A phenylalanine in a loop, flanked by two leucines, marked the middle of the binding site on the target, the HTH-type transcriptional regulator SarZ. All structures and binding effects described here were computed, and none was measured.

Target sequence: MKTEKDFSTLYLERQLCFPLYAASRLTTKIYEPFLKNLDLTYPQYLVLMVLWQNDAITVNEIGSRLFLESNTLTPLLKRLEQKGLLTRKRSAEDERKVVISLTTSGKALREQAVEIPTKIISHFSDESISAEEIIQFQKTLHSLIEILHQKSEKQ

Starting minibinder, 67 residues: QSIDQLLVDAEWMKMFLKALLSFFEEQGDPKYDELIRQLRSSIRFLRRLIRRLRREAMAEAEAEAAQ

The predicted pose of the binder on its target:
Amino acid sequence: MKTEKDFSTLYLERQLCFPLYAASRLTTKIYEPFLKNLDLTYPQYLVLMVLWQNDAITVNEIGSRLFLESNTLTPLLKRLEQKGLLTRKRSAEDERKVVISLTTSGKALREQAVEIPTKIISHFSDESISAEEIIQFQKTLHSLIEILHQKSEKQ
Amino acid sequence: QSIDQLLVDAEWMKMFLKALLSFFEEQGDPKYDELIRQLRSSIRFLRRLIRRLRREAMAEAEAEAAQ
Repeated sequence: MKTEKDFSTLYLERQLCFPLYAASRLTTKIYEPFLKNLDLTYPQYLVLMVLWQNDAITVNEIGSRLFLESNTLTPLLKRLEQKGLLTRKRSAEDERKVVISLTTSGKALREQAVEIPTKIISHFSDESISAEEIIQFQKTLHSLIEILHQKSEKQ
Repeated sequence: QSIDQLLVDAEWMKMFLKALLSFFEEQGDPKYDELIRQLRSSIRFLRRLIRRLRREAMAEAEAEAAQ
């Protein structure tokens, strides 16, 4: 006698994909009011965060940090250059490489942005999530991102 | 929703769907054949969408530079 099929693996609350997608979109929306004050989109903010940590790196290096192809980054970087926040220069050592460096204005914008992560975390702390739980979650997410990235490369 | 955000969302979604495709192909179970076909179709759509969005994002950035 066969047991009845269990379809609970299809329940939305048991899926990994939907919670990750929903969390990403909801987090981006929370950033929007703070980023409007700086005249930045969320992807522009991510690029700046990479450069604030490690300035004067190539487009490919930025792409590796953000899991984006150079063709996706190029128009984004051009807009940031037009805003006067960074420069794009071909490397003297390898003209196939484009080096991205912060301007004085781009460096100064970090001081205005420094409180954004704290403000985002405060939106979650009223949900009974401790700082230790956030740190462990970050570690798990980094591990998951690496697994997903490697699996995506097999396609 | 800005063109920058749409393009990045589409590229990350494509990466995610490709990882799912690899996972289900590795199971080797025919019950996933329809899901695998749907994932492949969605990935093809996203490739076309990303290519269009890249062109639009670059054209928009160039138009802004001309002002």

That phenylalanine, target Phe67, lay against Trp12 and Met15 of the binder's first helix. This helix ran across the site, from target Arg79 at one end to target Lys151 and Lys154 at the other. The binder's second helix covered a largely polar stretch of the target between Glu69 and Gln82.

## Mutant 1

The first mutant was p.Glu11Lys + p.Leu20Phe + p.Arg54Lys. Binder Glu11 had hydrogen-bonded to target Thr72 and the Glu69 backbone, while binder Leu20 touched target Cys17. Binder Arg54 had formed a salt bridge with target Glu69 and a hydrogen bond with Thr72.

Under these substitutions, predicted affinity went down, and the starting design stayed. The mutant could not be placed reliably on the target, so the cause remained open.

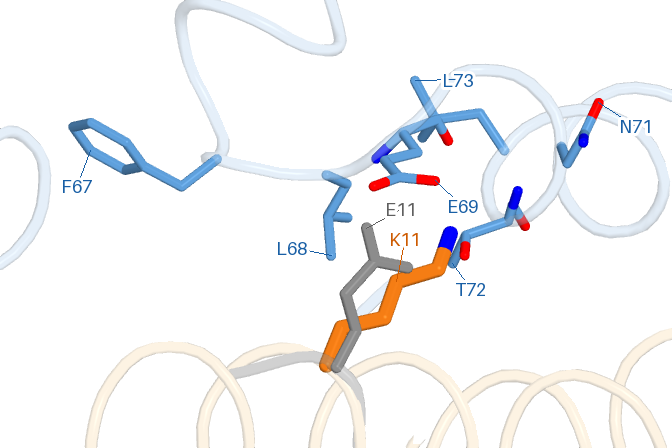
Close-up of p.Glu11Lys laid onto the earlier pose, with the old side chain gray, the new one orange, and target residues, including Glu69 and Thr72, blue. These views use one predicted model apiece and draw its polar contacts as dashes; the description keeps to bonds found in a majority of the models.

## Mutant 2

Next came p.Asp9Leu + p.Trp12Leu + p.Ala57Tyr. In the binder, Asp9 had paired with target Arg25, Trp12 had nestled against target Leu46, Phe67 and Leu68, and Ala57 had rested on target Pro75.

In the model, the set rendered the binder less sticky toward the target. No dependable pose emerged. A lost salt bridge, a smaller hydrophobic anchor and crowding near target Pro75 were all plausible causes.

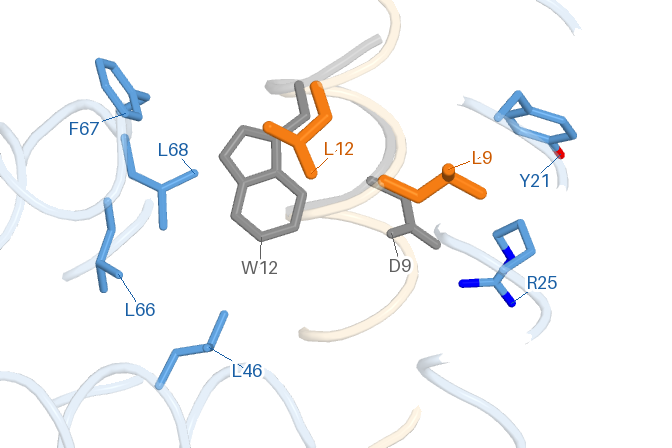
Binder p.Trp12Leu + p.Asp9Leu laid onto the earlier pose, with target Arg25, Leu46, Phe67 and Leu68.

## Mutant 3

The substitutions p.Met15Ile + p.Ala19Asn + p.Leu20Ile all fell in the first helix. Binder Met15 had touched target Phe67, binder Ala19 had met target Leu148 and Lys151, and binder Leu20 had reached target Cys17.

Taken as a whole, this mutant was predicted to bind less tightly than the best design so far. Its placement was uncertain. Asparagine and β-branched isoleucine generally suit helices less well than the residues they replaced, which may have mattered.

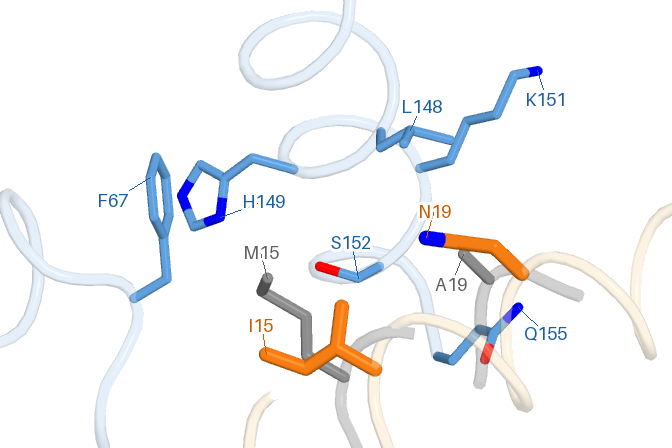
Binder p.Ala19Asn + p.Met15Ile with target Phe67, Leu148 and Lys151.

## Mutant 4

The single substitution p.Gln38Tyr changed a second-helix residue that had no lasting contact with the target.

Against SarZ, it made for a better predicted binder, and became the best design so far. The tyrosine made no lasting contact either, so the interface did not explain the gain.

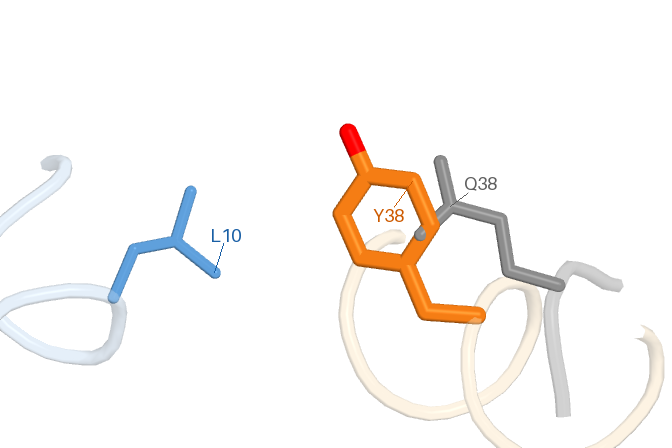
Binder p.Gln38Tyr with target Leu10.

## Mutant 5

This mutant combined p.Gln1Thr + p.Gln5Tyr + p.Trp12Met. Binder Gln1 had no regular partner, and Gln5 had leaned on target Pro43. Binder Trp12, besides its hydrophobic packing, had hydrogen-bonded to the backbone of target Leu66.

There was reason to expect much weaker binding. No pose could be trusted. Methionine, like the earlier leucine, lacks tryptophan's broad ring and its NH donor, which made position 12 the main suspect, although it never changed alone.

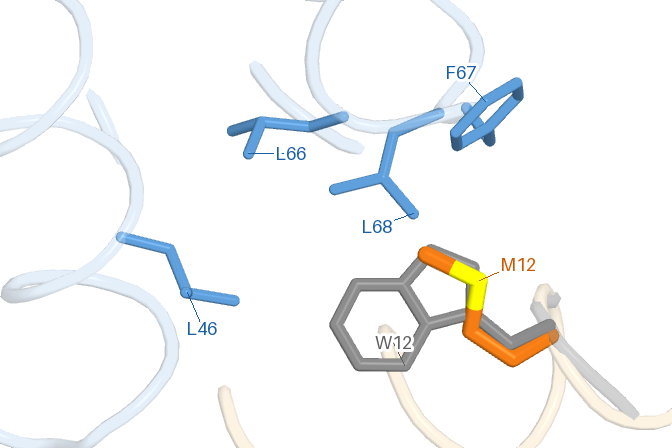
Binder p.Trp12Met with target Leu46, Leu66, Phe67 and Leu68.

## Mutant 6

With p.Phe16Gln, the binder exchanged a first-helix ring that had sat among target Leu16, Cys17, Leu20 and Leu148.

Assessed by computation, the mutant bound less strongly than the best design so far. The glutamine only grazed target Cys17. A polar amide probably made a poor cover for this hydrophobic patch.

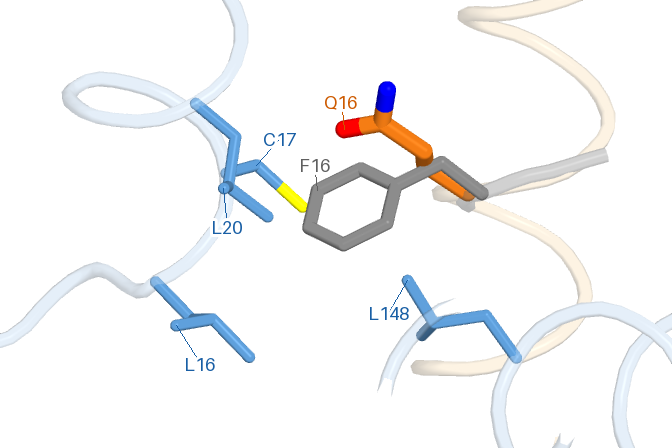
Binder p.Phe16Gln with target Leu16, Cys17, Leu20 and Leu148.

## Mutant 7

Late in the second helix, p.Glu62Asp shortened an acidic side chain that had brushed target Lys78.

Under this substitution, predicted affinity held steady, and the glutamate stayed. The aspartate did form a salt bridge with target Lys78, but such pairs often add little where water competes for both charges.

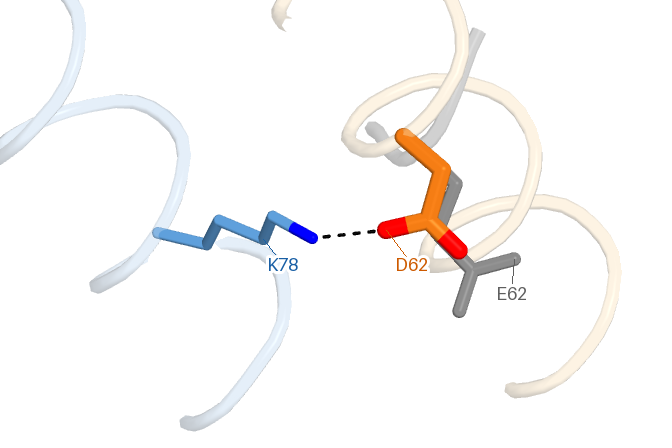
Binder p.Glu62Asp with target Lys78.

## Mutant 8

Both ends of the interface changed in p.Leu21Gly + p.Glu26Trp + p.Ala61Glu. Binder Leu21 had touched target Gln155, Glu26 had formed salt bridges with target Lys151 and Lys154, and Ala61 had lain against target Lys78.

As modelled, these changes left the binder less sticky toward the target. Without a reliable pose, the reasons were conjectural: tryptophan could not replace the salt bridges, and glycine may have loosened the helix.

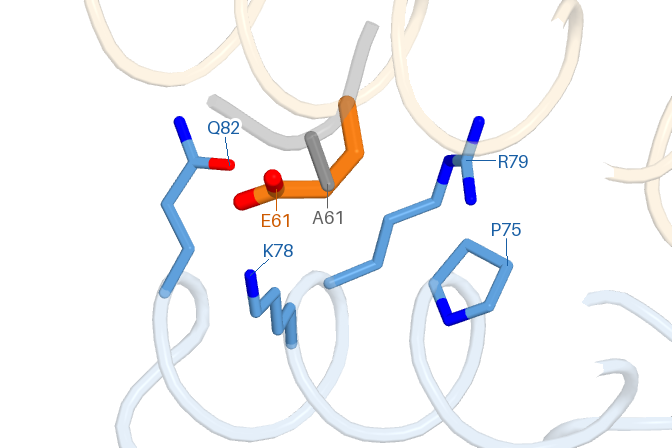
Binder p.Ala61Glu with target Pro75, Lys78, Arg79 and Gln82.

## Mutant 9

In p.Ile3Leu + p.Lys14Arg + p.Arg54Met, binder Ile3 and Lys14 had only skimmed target Arg79 and Glu69, respectively. Binder Arg54 had engaged target Glu69, Asn71 and Thr72.

The prediction was that this mutant might well bind less tightly than the best design so far. Binder Leu3 remained marginal, and Arg14 had no regular partner. Binder Met54 lay against target Asn71 and Thr72 without the salt bridge or hydrogen bond. That loss probably outweighed new contacts elsewhere, including a hydrogen bond from binder Trp12 to the target Phe67 backbone.

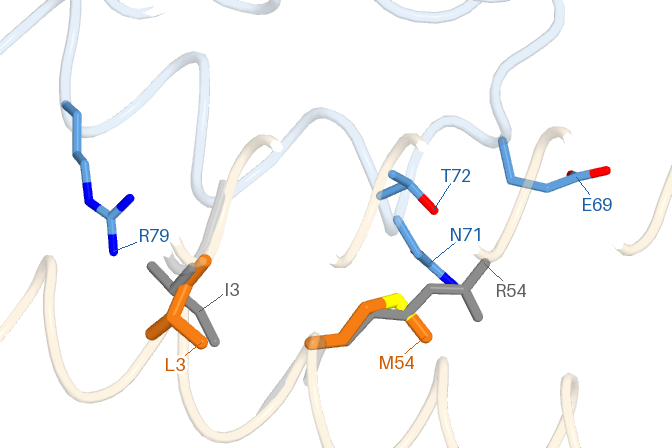
Binder p.Arg54Met + p.Ile3Leu with target Glu69, Asn71, Thr72 and Arg79.

## Mutant 10

The next set was p.Ala19Gly + p.Leu35Tyr + p.Ala61Val. Binder Ala19 had met target Leu148, Lys151 and Ser152, while binder Leu35 had no lasting contact. Binder Ala61 had touched target Lys78, its backbone hydrogen-bonding to target Gln82.

Against the target, the set made for a better binder in the model, and was carried forward. Binder Val61 kept those contacts and also reached target Pro75 and Arg79. Binder Gly19 barely met its neighbours on the target, Tyr35 stayed off the interface, and Phe23 and Met58 gained contact with target Lys151 and Lys78, respectively. Fuller packing may have helped, but no substitution could be credited separately.

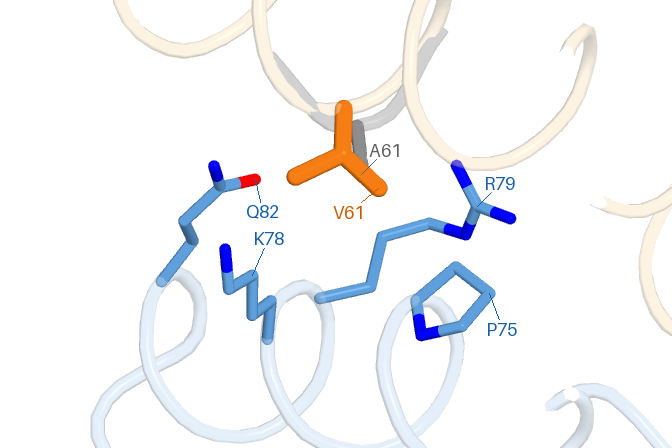
Binder p.Ala61Val with target Pro75, Lys78, Arg79 and Gln82.

## Mutant 11

This mutant carried p.Glu11Thr + p.Ser22Thr + p.Tyr32Trp. Binder Glu11 had made its hydrogen bonds close to the like charge of target Glu69. Binder Ser22 had touched target Lys151 and Gln155, and Tyr32 had grazed target Thr9.

There was reason to expect neither stronger nor weaker binding, and the set was not kept. Binder Thr11 retained the hydrogen bond to target Thr72, but shed both the bond and the repulsion at Glu69. Binder Thr22 hydrogen-bonded to target Gln155 and the Lys151 backbone, Trp32 settled on target Thr9, and binder Met58 left target Thr74. Gains and losses may have cancelled.

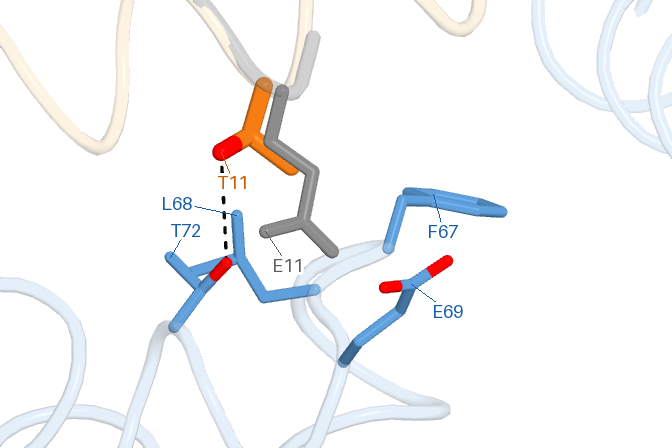
Binder p.Glu11Thr with target Leu68, Glu69 and Thr72.

## Mutant 12

Here p.Lys14Arg appeared alone, replacing a first-helix lysine in faint contact with target Glu69.

When its binding was computed, the mutant matched the best design so far, and was not adopted. The arginine found no steady partner, suggesting that it had not caused the decline in mutant 9.

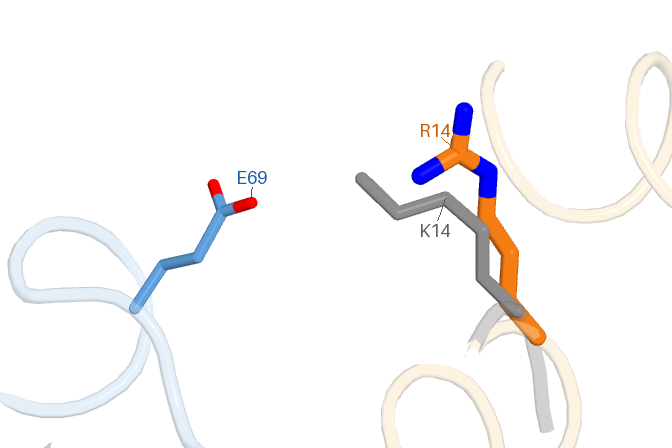
Binder p.Lys14Arg with target Glu69.

## Mutant 13

The same substitution returned in p.Lys14Arg + p.Phe23Ile + p.Ser42Glu. Binder Lys14 had skimmed target Glu69, Phe23 had rested on target Lys151, and Ser42, in the second helix, had no regular target contact.

Under this combination, predicted affinity went up, and all three were retained. Binder Ile23 still touched target Lys151, while binder Arg14 and Glu42 stayed off the interface, so the contacts offered no explanation. Since the arginine had been neutral alone, the gain probably involved position 23 or 42.

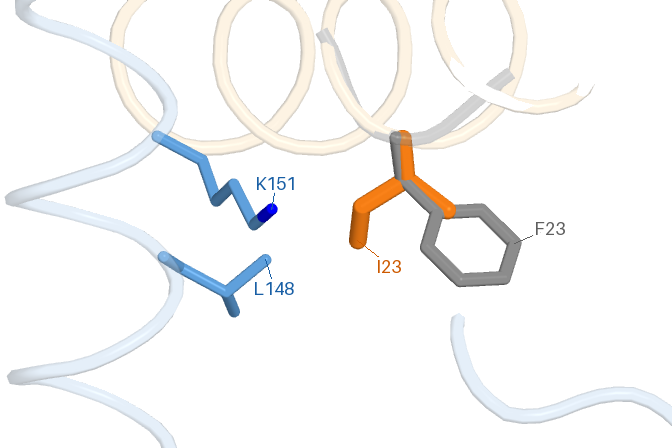
Binder p.Phe23Ile with target Leu148 and Lys151.

## Mutant 14

Early in the first helix, p.Leu7Lys replaced a leucine that had lain against target Thr72.

In the prediction, this rendered the binder far less sticky toward the target. The lysine touched target Thr72 and Pro75 and hydrogen-bonded to the Thr72 backbone, while binder Asp4 lost its packing against target Arg79. Partly burying a positive charge near that arginine may have cost more than the new contacts returned.

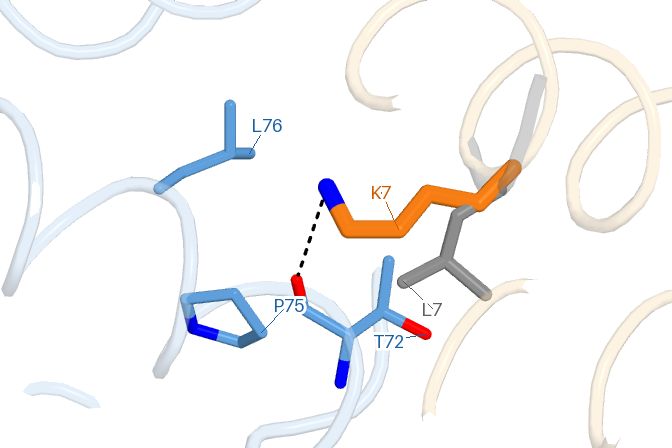
Binder p.Leu7Lys with target Thr72, Pro75 and Leu76.

## Mutant 15

With p.Phe16Leu, the binder again exchanged the ring that had covered target Cys17, Leu20 and Leu148.

Taken alone, this substitution was predicted to leave binding about as tight as in the best design so far, and phenylalanine stayed. The leucine held target Cys17 and Leu148, though not Leu20. Set beside the glutamine result, this suggested that hydrophobicity mattered more here than aromaticity.

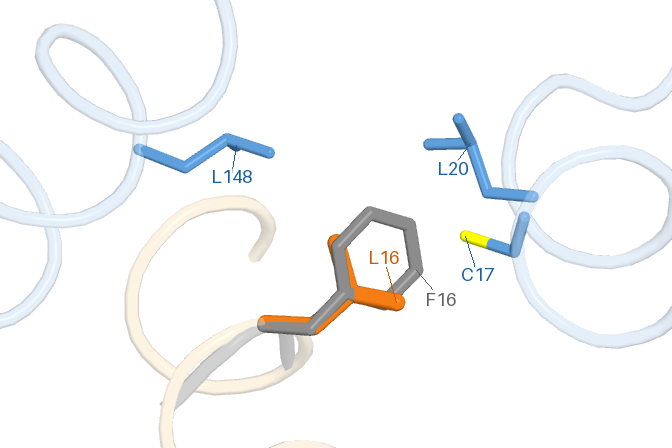
Binder p.Phe16Leu with target Cys17, Leu20 and Leu148.

## Mutant 16

In p.Leu7Phe + p.Arg54Glu + p.Glu60Arg, binder Leu7 had touched target Thr72, and binder Arg54 and Glu60 had formed salt bridges with target Glu69 and Arg79, respectively.

Against the target, the set made for a far worse predicted binder. Both bridges disappeared, although binder Glu54 hydrogen-bonded to target Asn71 and binder Phe7 spread over target Asn71, Thr72 and Pro75. Binder Glu11 lost its hydrogen bonds, while Asp4 gained others to target Thr41 and Gln44. The charge reversals were likely culprits, but the bulkier ring may have contributed.

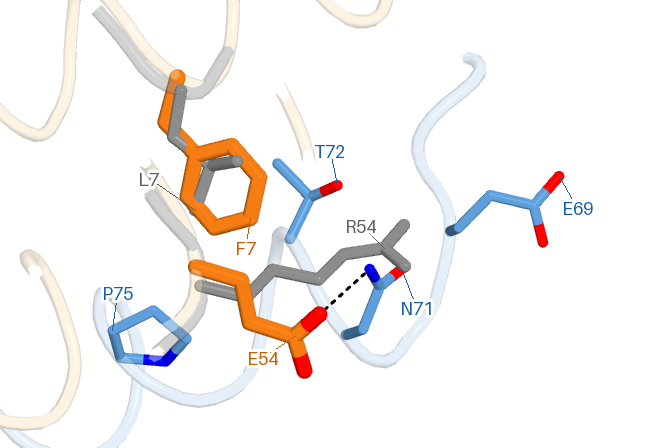
Binder p.Arg54Glu + p.Leu7Phe with target Glu69, Asn71, Thr72 and Pro75.

## Mutant 17

This mutant combined p.Asp4Arg + p.Gln5Leu + p.Ala57Met. Binder Asp4 had paired with target Arg79, and Gln5 had touched target Pro43. Binder Ala57 had sat on target Pro75, its backbone hydrogen-bonding to Arg79.

There was reason to expect much weaker binding. Binder Arg4 now faced the like charge of target Arg79, which also lost its bonds to binder Glu60 and the position 57 backbone. Binder Leu5 and Met57 added contacts with target Tyr42 and Leu76, respectively, apparently too little to offset the disrupted polar network.

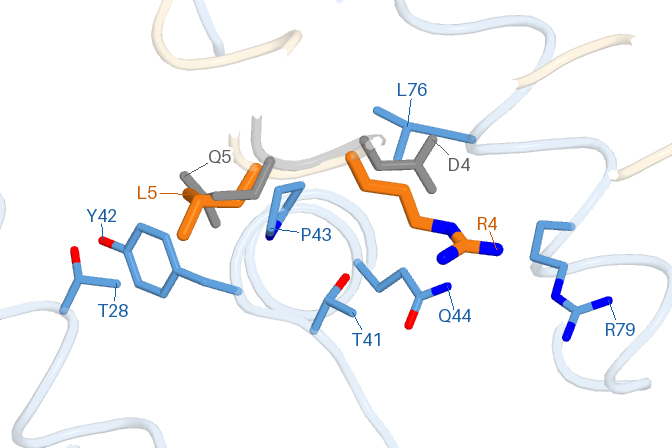
Binder p.Asp4Arg + p.Gln5Leu with target Tyr42, Pro43, Gln44, Leu76 and Arg79.

## What the predictions favored

The best design overall was mutant 13, predicted to bind far better than the start. It carried p.Lys14Arg + p.Ala19Gly + p.Phe23Ile + p.Leu35Tyr + p.Gln38Tyr + p.Ser42Glu + p.Ala61Val.

Final sequence: QSIDQLLVDAEWMRMFLKGLLSIFEEQGDPKYDEYIRYLRSEIRFLRRLIRRLRREAMAEVEAEAAQ

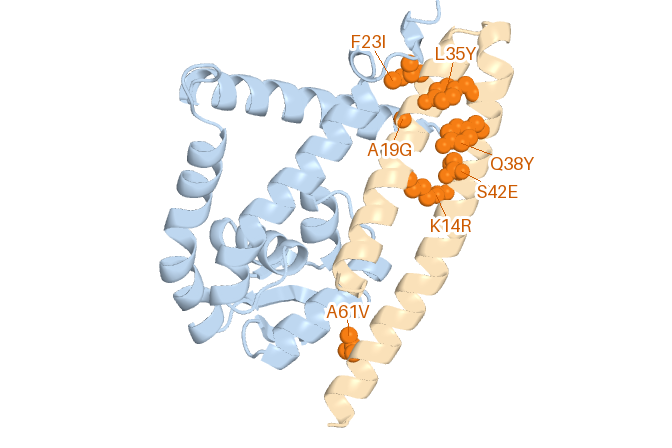
The whole final complex, with the target pale blue, the binder pale orange, and side chains that differ from the start as orange spheres.

The predictions favored a hydrophobic face on the binder's first helix: leucine at position 7 against target Thr72, tryptophan at 12 beside target Phe67, and phenylalanine or leucine at 16 over target Cys17 and Leu148. Single substitutions argued against lysine at 7 and glutamine at 16, whereas the case for tryptophan rested on combined changes.

Around that face, combined changes pointed to complementary charges: acids at binder positions 4 and 60 for target Arg79, arginine at 54 for target Glu69 and, less certainly, acids at 9 for target Arg25 and at 26 for target Lys151 and Lys154. Mutants that reversed these charges or enlarged binder Ala57 fared poorly.

Valine at binder position 61 and glycine at 19 belonged to a favored set, and tyrosine at 38 helped without steady target contact. Extra polar bonds at the rim brought no evident gain. Overall, the predictions favored keeping the hydrophobic anchors and charge pairs intact while varying the positions around them.